The surface this antibody Fv covered on its target, a polymerase beta nucleotidyltransferase domain-containing protein from Actinomycetota, consisted of two helical stretches and the loops beside them. It mixed small nonpolar side chains and exposed backbone with a few charged groups.

Target sequence: MEADAELVERLRAACAEILPGLPVRVAYLYGSRVTGRPRPDSDVDVGLLLDRPSAGIESHVADALTAASGVGGIEVTVLDGAPLRFLGRVLRGRVVLYSRDEPFRVEWESVTGRMADDVEIWAAPLDRELVARAAEGRG

Starting Fv: VH: QITLKESGPTLVKPTQTLTLTCTFSGFSLSTIATSISWIRQPPGKALEWLASISSNDNKLNNPSLKSRLTVTKDTSKNQVVLTMTNMDPVDTATYYCARASALNGRPPALDIWGQGTLVTVSS VL: DIQMTQSPSSLSTSVGDRVTITCRASQDIYISLAWYQQKPGKAPKLLIYAADELHSGVASRFSGSGSGTDFTFTISSLQPEDVATYFCQQYVSFPYTFGQGTKLEIK

The two are predicted to dock like this:
């Protein structure tokens, strides 16, 4: 379950150089590089929490981190507004690459983690089919 | 030595399509985290960013001109092309191409500019 | 879009004087601010990037400072060759936007 320490160090250094100038509040490494058995050609999944919506930020950060770190295959995803089930997956296997506001990050992980856990419990098709139909529409 | 040079027509009639080519040397757009931007400056007015294209073909257009702009590249020729449709006299400006590169690990501003080409739009 | 507002719009001062130009962003641009010099009929020339980093080959009398929304550009001792228009620019988000410029002249 340990991410490659050299990869993490290179990404952290690149994030420290790049992200202070951008509306990025927190960055995570997640996906197969953290939880799986990555191949050399596996994507390097980076998740961002932003201070505000920013057009083109995913591509910009991917390009800049690639240049600063020399790491290829970086895929950047904005986590703000992402589905809770996806966020739950991210939180179950992540490495913090960057944070400009640690109190915010800790609170966000705690709240989001609990909400993601609650969604798994309540969204499961227990005998609550009626509630799920009302919440998502009747299809 | 790194250079960029804009080329294309200097006189365009209203409603015509403008095509400008940025030819550069001393670097390659295949280099990671490198991009070319197009910027214009109407006579006596502020600079306006138009569009950019990056080494991995990420394209961004100024939303105020989005439907009128197309930016493409030919990495083998060291060229980036801007196409701007439906030209109007208000589009009269000097057009520049400029490079941004994050090779030093910081997000750089536009560090190298072409000399610019004046495009006049009149009937 | 992030609006960049420069002050003053024009400035006339003497050789050897300290020149200060300010730039204000309508939103937090962190440190992603550049300063350019543009002489008549010429392309802009990058002087300062990342708010306070001097670009290669630029004279040390030029400097920048600030972060967030308020930024300052300084020429420590004005030289005759510094007559130009100076622009700030944010490059934190697209579209990139520029200040309206400050025209600097010598008395």
């Amino acid at each position: 379950m340990e991410a490659d320490a050299e990869l993490v160090e290179r990404l952290r250094a690149a994030c420290a150089e790049i992200l202070p100038g951008l509306p990025v509040r927190v960055a995570y490494l997640y996906g197969s590089r953290v939880t799986g058995r990555p191949r050399p050609d596996s994507d390097v999944d980076v998740g961002l929490l932003l201070d505000r919506p920013s057009a083109g930020i995913e591509s910009h950060v991917a390009d800049a981190l690639t240049a600063a770190s020399g790491v290829g295959g970086i895929e950047v995803t904005v986590l703000d507004g992402a589905p809770l089930r996806f966020l739950g997956r991210v939180l179950r296997g992540r490495v913090v690459l960057y944070s400009r506001d640690e109190p915010f990050r800790v609170e966000w992980e705690s709240v989001t983690g609990r909400m993601a856990d609650d969604v798994e419990i309540w969204a499961a098709p227990l005998d609550r089919e009626l509630v799920a139909r009302a919440a998502e529409g009747r299809g | 030595q790194i250079t960029l040079k804009e080329s294309g027509p200097t006189l365009v009639k209203p409603t015509q399509t403008l095509t400008l080519t940025c030819t550069f040397s001393g670097f390659s757009l295949s280099t990671i985290a490198t991009s070319i931007s197009w910027i214009r400056q109407p006579p006596g007015k502020a600079l306006e960013w138009l569009a950019s294209i990056s080494s991995n073909d990420n394209k961004l257009n100024n939303p105020s001109l989005k439907s009128r702009l197309t930016v493409t590249k030919d990495t083998s020729k060291n060229q980036v092309v801007l196409t701007m449709t439906n030209m109007d006299p208000v589009d009269t400006a000097t057009y520049y191409c400029a490079r941004a590169s994050a090779l030093n690990g910081r997000p750089p501003a536009l560090d190298i500019w072409g000399q610019g080409t004046l495009v006049t739009v009149s009937s | 879009d992030i609006q960049m507002t420069q002050s003053p719009s024009s400035l006339s001062t003497s050789v050897g004087d300290r020149v200060t130009i300010t730039c204000r962003a309508s939103q937090d641009i962190y440190i992603s601010l550049a300063w350019y010099q543009q002489k008549p009929g010429k392309a802009p020339k990058l002087l300062i990037y990342a708010a306070d980093e001097l670009h290669s080959g630029v004279a040390s009398r030029f400097s920048g400072s600030g972060s967030g929304t308020d930024f300052t550009f300084t020429i420590s001792s004005l030289q005759p060759e510094d007559v130009a228009t100076y622009f700030c620019q944010q490059y934190v988000s697209f579209p990139y936007t520029f200040g309206q410029g400050t025209k600097l002249e010598i008395k």

All structures were modelled, and every outcome came from a computed assessment of the interface, with no affinity measured. Numbering ran sequentially along each chain, without an antibody scheme. Each trial was compared with the reference, the best design up to that point.

The first trial changed heavy-chain isoleucine 32 to tyrosine and light-chain valine 92 to threonine, and predicted affinity decreased. Ile32 had only grazed target Ala67, while Val92, in CDR-L3, had rested against target Leu22 and Pro23. The variant could not be placed reliably, and either the bulky ring or a hydroxyl on that nonpolar patch might have been responsible.

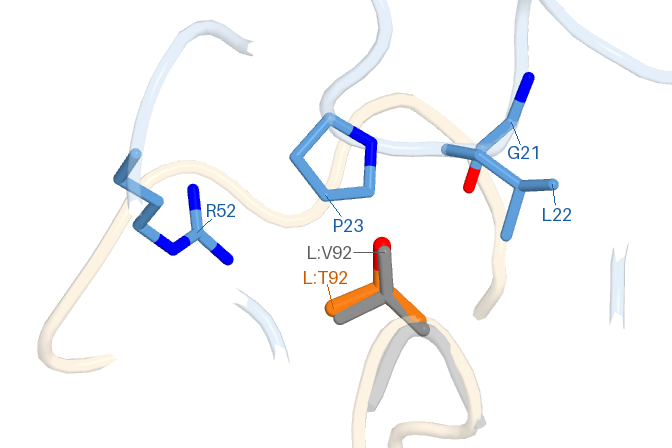
Light-chain valine 92 to threonine, overlaid on the reference pose near target Leu22 and Pro23, with the old side chain gray, the new one orange and target residues blue. Dashes in these pictures mark polar contacts in a single prediction; a bond that most other predictions lack is treated as absent in the text.

Changing heavy-chain proline 108 to tyrosine increased predicted affinity in the second trial. The CDR-H3 proline had made no consistent contact, whereas the tyrosine hydrogen-bonded to Asp63 on a target helix. Reaching that carboxylate probably outweighed the loss of packing between heavy-chain Pro107 and target Ile18. This variant became the reference.

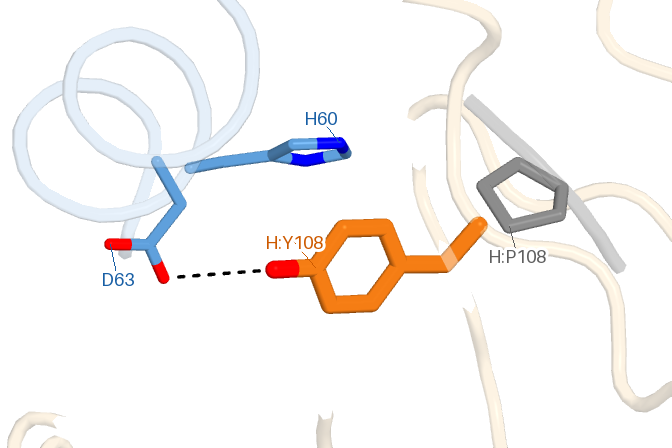
Heavy-chain proline 108 to tyrosine, shown in the new pose with target His60 and Asp63.

The third trial combined heavy-chain alanine 109 to glycine with light-chain valine 92 to tyrosine and was expected to reduce affinity greatly. Ala109 had lacked a steady partner, while Val92 had sat against target Leu22 and Pro23. No convincing complex emerged. Tyrosine may have crowded that patch, or glycine may have loosened CDR-H3.

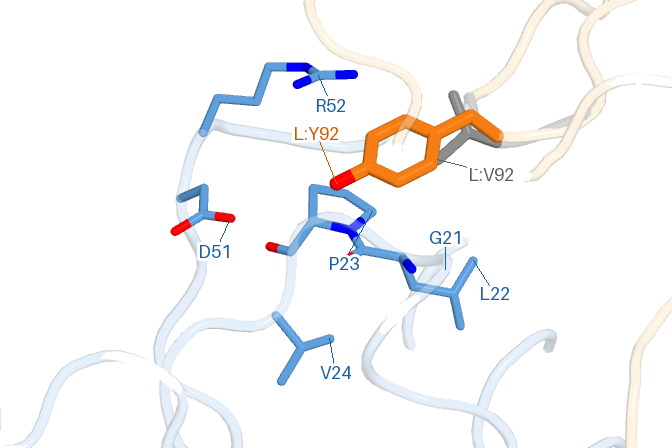
Light-chain valine 92 to tyrosine, overlaid on the reference pose near target Leu22, Pro23 and Arg52.

With heavy-chain tyrosine 108 to aspartate and light-chain serine 32 to phenylalanine, the fourth variant was far less likely to bind, by the model. Tyr108 had hydrogen-bonded to target Asp63, and Ser32 to the backbone of target Gly21. Both hydroxyls were gone, and the binding mode became uncertain. Repulsion between carboxylates and a ring crowding the target backbone were both plausible causes.

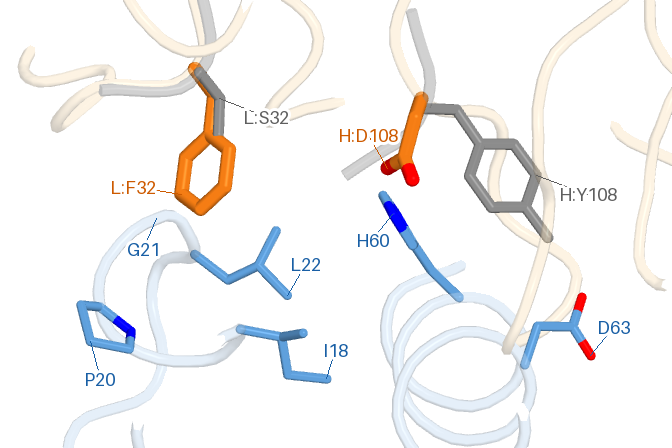
Light-chain serine 32 to phenylalanine and heavy-chain tyrosine 108 to aspartate, on the reference pose with target Gly21 and Asp63.

In the fifth trial, heavy-chain asparagine 104 to aspartate and light-chain aspartate 28 to serine sharply decreased predicted affinity. Asn104 had brushed target Glu17, so a negative charge there may have been repelled. Asp28 had made a backbone hydrogen bond to target Arg52, which serine could in principle have kept. Without a dependable pose, the cause stayed unresolved.

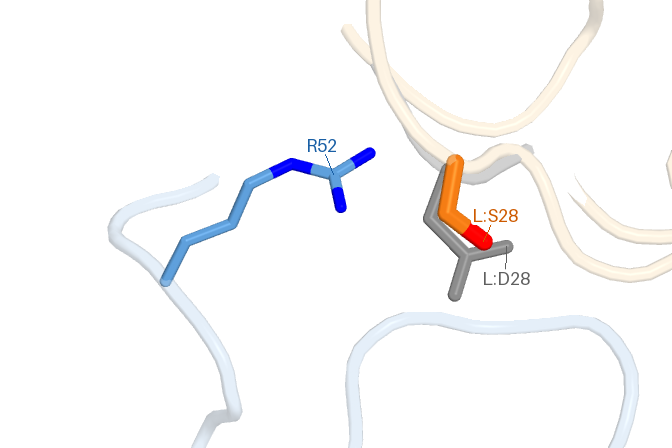
Light-chain aspartate 28 to serine, on the reference pose beside target Arg52.

The sixth trial, heavy-chain alanine 33 to lysine with light-chain aspartate 28 to glutamine, was expected to reduce affinity severely. Ala33, in CDR-H1, had fitted against target Asp63 and Ala67, and lysine may have been too long despite the nearby negative charge. The glutamine could also have disturbed the backbone bond to target Arg52, but the complex was too uncertain to tell.

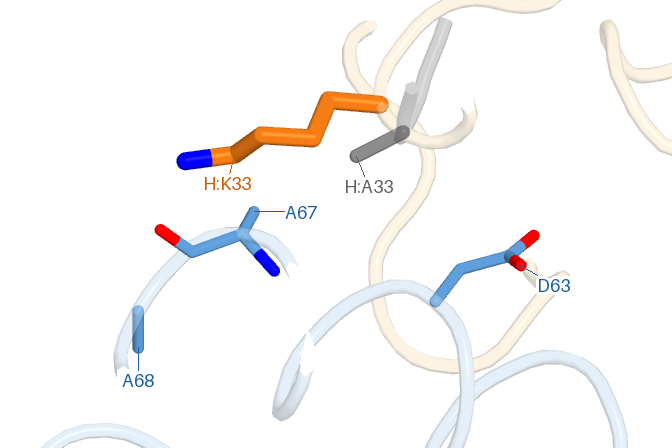
Heavy-chain alanine 33 to lysine, on the reference pose with target Asp63, Ala67 and Ala68.

Heavy-chain serine 54 to threonine, alone in the seventh trial, caused a large decrease in predicted affinity. This CDR-H2 serine had only skimmed target Asp63, yet the variant had no reliable placement. The extra methyl might have strained the loop, but the contacts did not explain so large an effect.

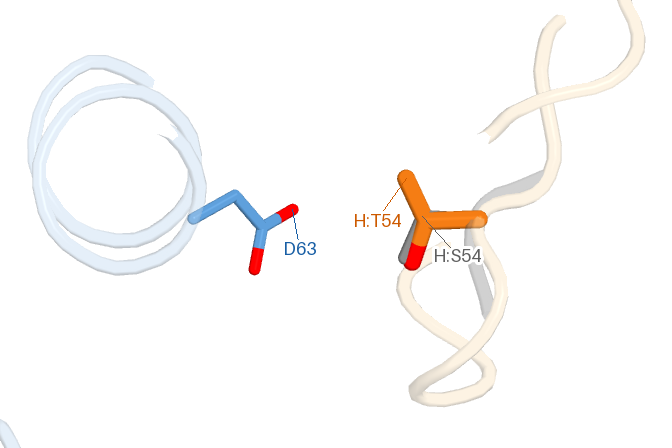
Heavy-chain serine 54 to threonine, on the reference pose beside target Asp63.

The eighth trial changed light-chain tyrosine 30 to phenylalanine, which made binding much less likely in the model. This CDR-L1 tyrosine had lain against target Gly21, Leu22, Pro23 and Arg100 while hydrogen-bonding to target Asp51. Phenylalanine kept the ring but gave no trustworthy pose. Since only the hydroxyl was removed, the bond to Asp51 appeared to be an important anchor.

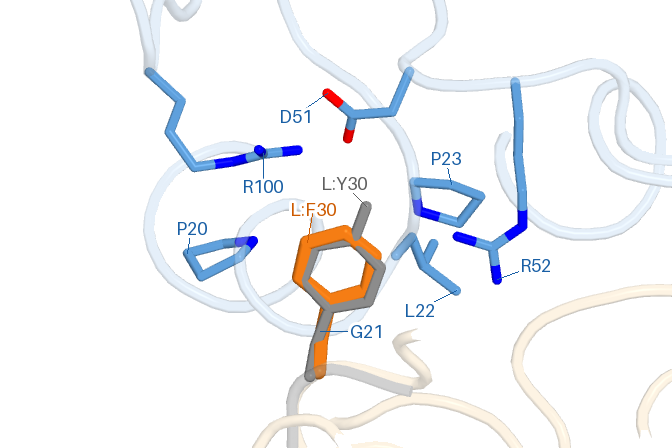
Light-chain tyrosine 30 to phenylalanine, among target Gly21, Leu22, Pro23, Asp51 and Arg100.

The ninth trial paired light-chain valine 92 to tyrosine with light-chain tyrosine 96 to leucine, and predicted affinity fell steeply. Val92 had covered target Leu22 and Pro23, Tyr96 had only just reached target His60, and the new contacts could not be assigned. Both variants carrying Tyr92 had fared badly, suggesting limited room there, although neither isolated that substitution.

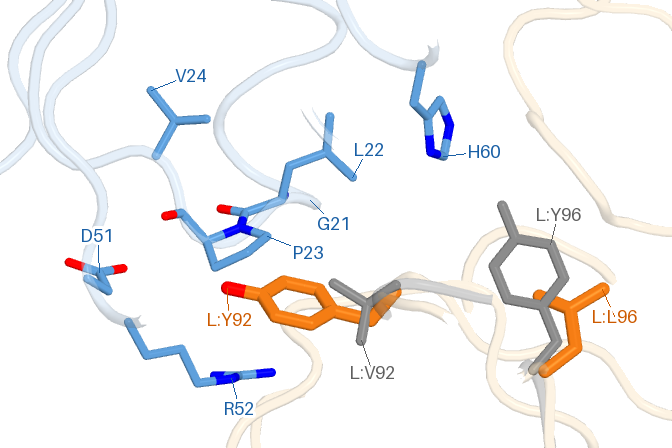
Light-chain valine 92 to tyrosine and tyrosine 96 to leucine, on the reference pose with target Leu22, Pro23 and His60.

Heavy-chain isoleucine 32 to threonine with light-chain tyrosine 30 to phenylalanine, the tenth trial, was expected to reduce affinity substantially. Ile32 had no steady contact in this reference, and the variant found no well-defined pose. Losing the Tyr30 hydroxyl, presumably the link to target Asp51, had already been costly alone, so little could be inferred about the threonine.

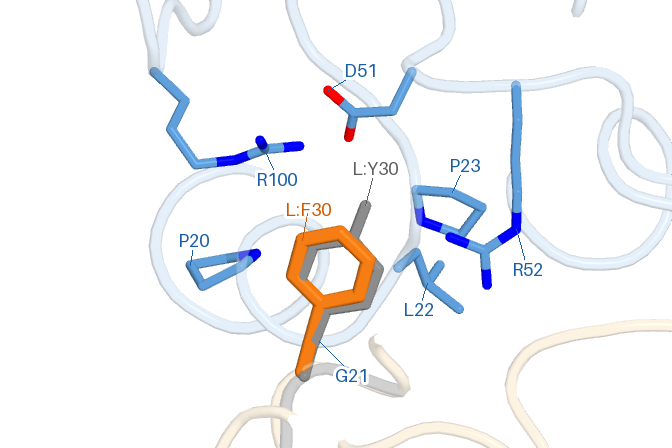
Light-chain tyrosine 30 to phenylalanine, with target Pro23, Asp51, Arg52 and Arg100.

In the eleventh trial, heavy-chain alanine 33 to glycine and heavy-chain proline 107 to glycine increased predicted affinity. Ala33 had packed against target Asp63 and Ala67, which Gly33 only grazed. Pro107 had by then been resting on target Leu22, whereas Gly107 lightly met target His60. Elsewhere, heavy-chain Leu103 settled onto target Ala67, and light-chain Val92 lost its packing with target Leu22. Because the glycines themselves touched so little, the benefit may have come from letting CDR-H3 rearrange. Both were carried into the new reference.

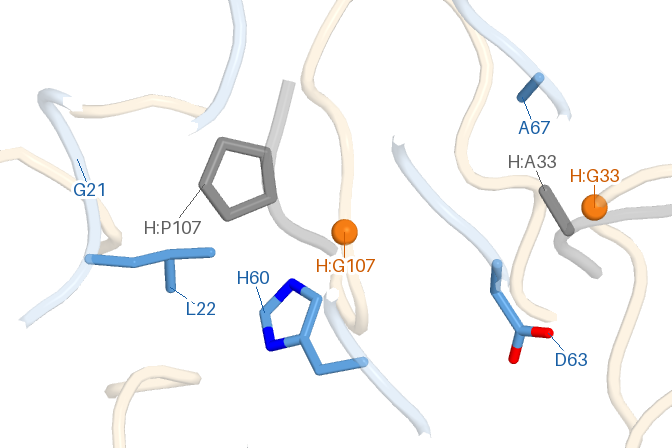
Heavy-chain alanine 33 to glycine and proline 107 to glycine, with target Leu22, His60, Asp63 and Ala67.

The twelfth trial returned heavy-chain glycine 107 to proline, and predicted affinity decreased markedly. A faint contact with target His60 gave way to one with target Ile18. Light-chain Val92 regained target Leu22, while heavy-chain Leu103 came off target Ala67. This isolated the value of Gly107, at least alongside Gly33, and suggested that the proline ring restricted the loop to a less suitable shape.

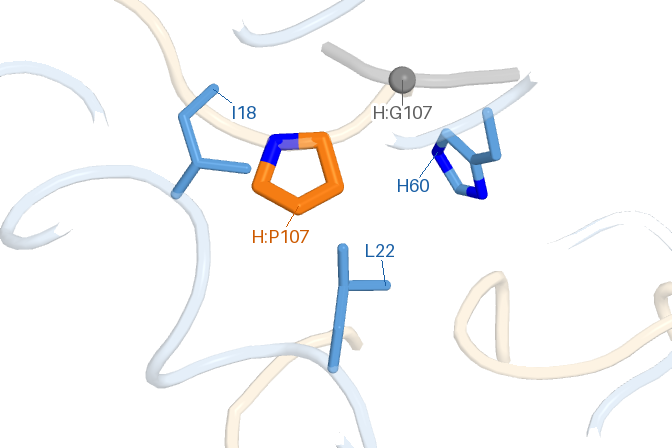
Heavy-chain glycine 107 to proline, near target Ile18, Leu22 and His60.

With heavy-chain alanine 102 to valine, the thirteenth variant was less likely to bind, by the model. The CDR-H3 alanine had lightly touched target Asp63, Ala64 and Ala67. Valine packed against both target alanines, but heavy-chain Leu103 lost its hold on Ala67. The branched side chain may have gained local contact at the expense of the whole loop's fit.

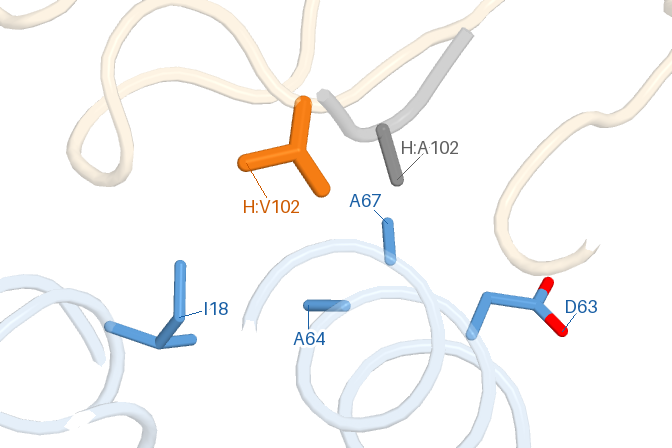
Heavy-chain alanine 102 to valine, facing target Asp63, Ala64 and Ala67.

The fourteenth trial, heavy-chain asparagine 58 to glutamine with light-chain isoleucine 31 to tyrosine, was expected to enhance affinity. Gln58, in CDR-H2, lay against target Ser59 as the asparagine had. In CDR-L1, Ile31 had scarcely reached target Gly21, whereas Tyr31 covered target Pro20 and Gly21 and hydrogen-bonded to the backbone of target Glu17 and Ile18. Heavy-chain Ala102 and Tyr108 gained packing with target Asp63, as did heavy-chain Arg106 with target Glu17, although heavy-chain Leu103 lost its packing with target Ala67. A flat ring tipped with a hydroxyl suited that exposed backbone, making Tyr31 a plausible contributor, but neither substitution was tested alone. Both entered the reference.

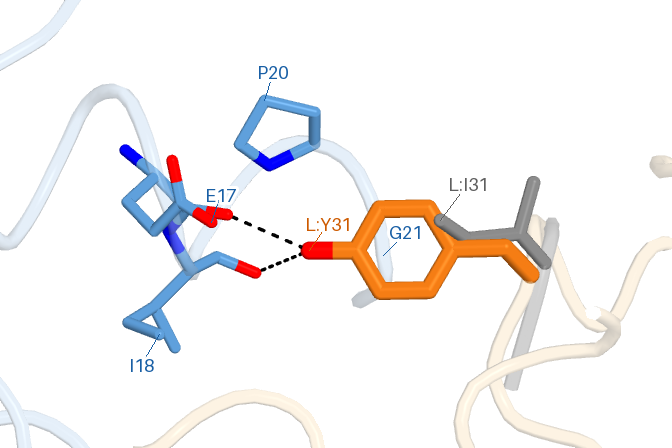
Light-chain isoleucine 31 to tyrosine, with target Glu17, Ile18, Pro20 and Gly21.

Heavy-chain leucine 60 to serine and heavy-chain alanine 102 to asparagine brought a large drop in predicted affinity in the fifteenth trial. Leu60 had leaned on target Gly56, and Ala102 on target Asp63. The variant could not be positioned with confidence. Serine may have surrendered nonpolar contact, and asparagine, like valine before it, may have been too large at position 102.

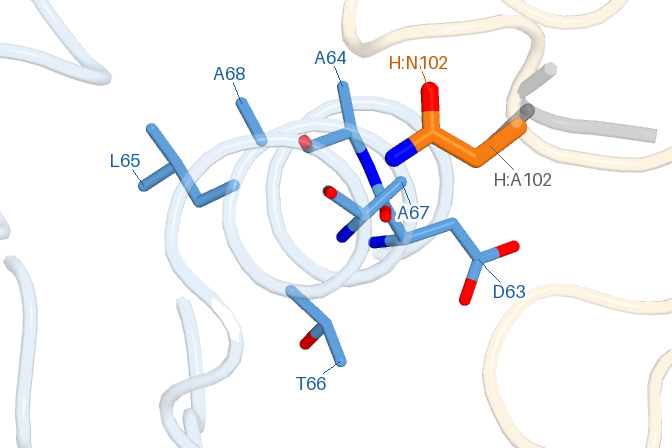
Heavy-chain alanine 102 to asparagine, on the reference pose beside target Asp63, Ala64 and Ala67.

The sixteenth trial changed heavy-chain leucine 103 to aspartate and light-chain serine 32 to methionine, and the model judged binding far less likely. Leu103 had remained marginally in touch with target Ala67, and Ser32 had hydrogen-bonded to the backbone of target Gly21. No credible arrangement resulted, perhaps because of a charge near a nonpolar patch, or because methionine, like phenylalanine earlier, replaced a compact hydrogen-bonding group with bulk.

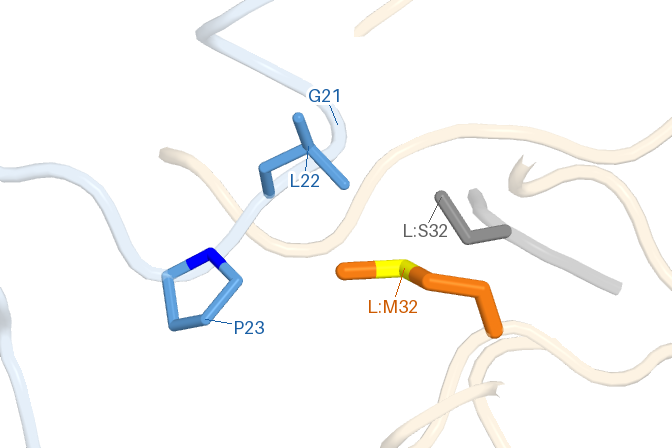
Light-chain serine 32 to methionine, near target Gly21, Leu22 and Pro23.

The best design overall came from the fourteenth trial, with predicted affinity far above that of the start and a confidently modelled interface. It carried heavy-chain Gly33, Gln58, Gly107 and Tyr108, together with light-chain Tyr31.

Final Fv: VH: QITLKESGPTLVKPTQTLTLTCTFSGFSLSTIGTSISWIRQPPGKALEWLASISSNDQKLNNPSLKSRLTVTKDTSKNQVVLTMTNMDPVDTATYYCARASALNGRGYALDIWGQGTLVTVSS VL: DIQMTQSPSSLSTSVGDRVTITCRASQDIYYSLAWYQQKPGKAPKLLIYAADELHSGVASRFSGSGSGTDFTFTISSLQPEDVATYFCQQYVSFPYTFGQGTKLEIK

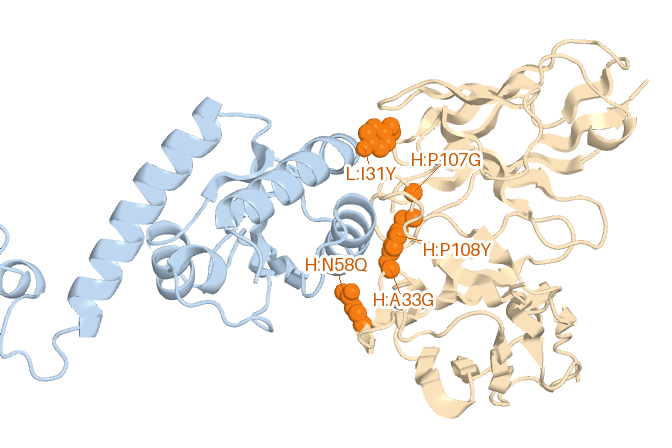
The whole final complex, with the target pale blue, the binder pale orange and side chains differing from the start as orange spheres.

Taken together, the predictions favored a CDR-L1 that gripped the region around target Gly21 with rings and hydroxyls: light-chain Tyr30 reaching target Asp51, with Tyr31 and a small Ser32 bonding to target backbone. Light-chain Gln27 and Asp28 held target Arg52. In CDR-L3, a compact nonpolar Val92 sat on target Pro23, and light-chain residues 91 to 94 made hydrogen bonds involving backbone groups with target Ser54, Ala55 and His60.

On the heavy-chain side, the predictions favored Tyr108 bonding to target Asp63, a flexible Gly107, and small residues at positions 54, 102 and probably 33. They disfavored removing the light-chain Tyr30 hydroxyl, restoring heavy-chain Pro107, or adding a branched side chain at heavy-chain position 54 or 102. Less firmly, because those substitutions came in pairs, they also argued against bulk at light-chain positions 32 and 92, lysine at heavy-chain position 33, and aspartate at heavy-chain positions 103, 104 and 108.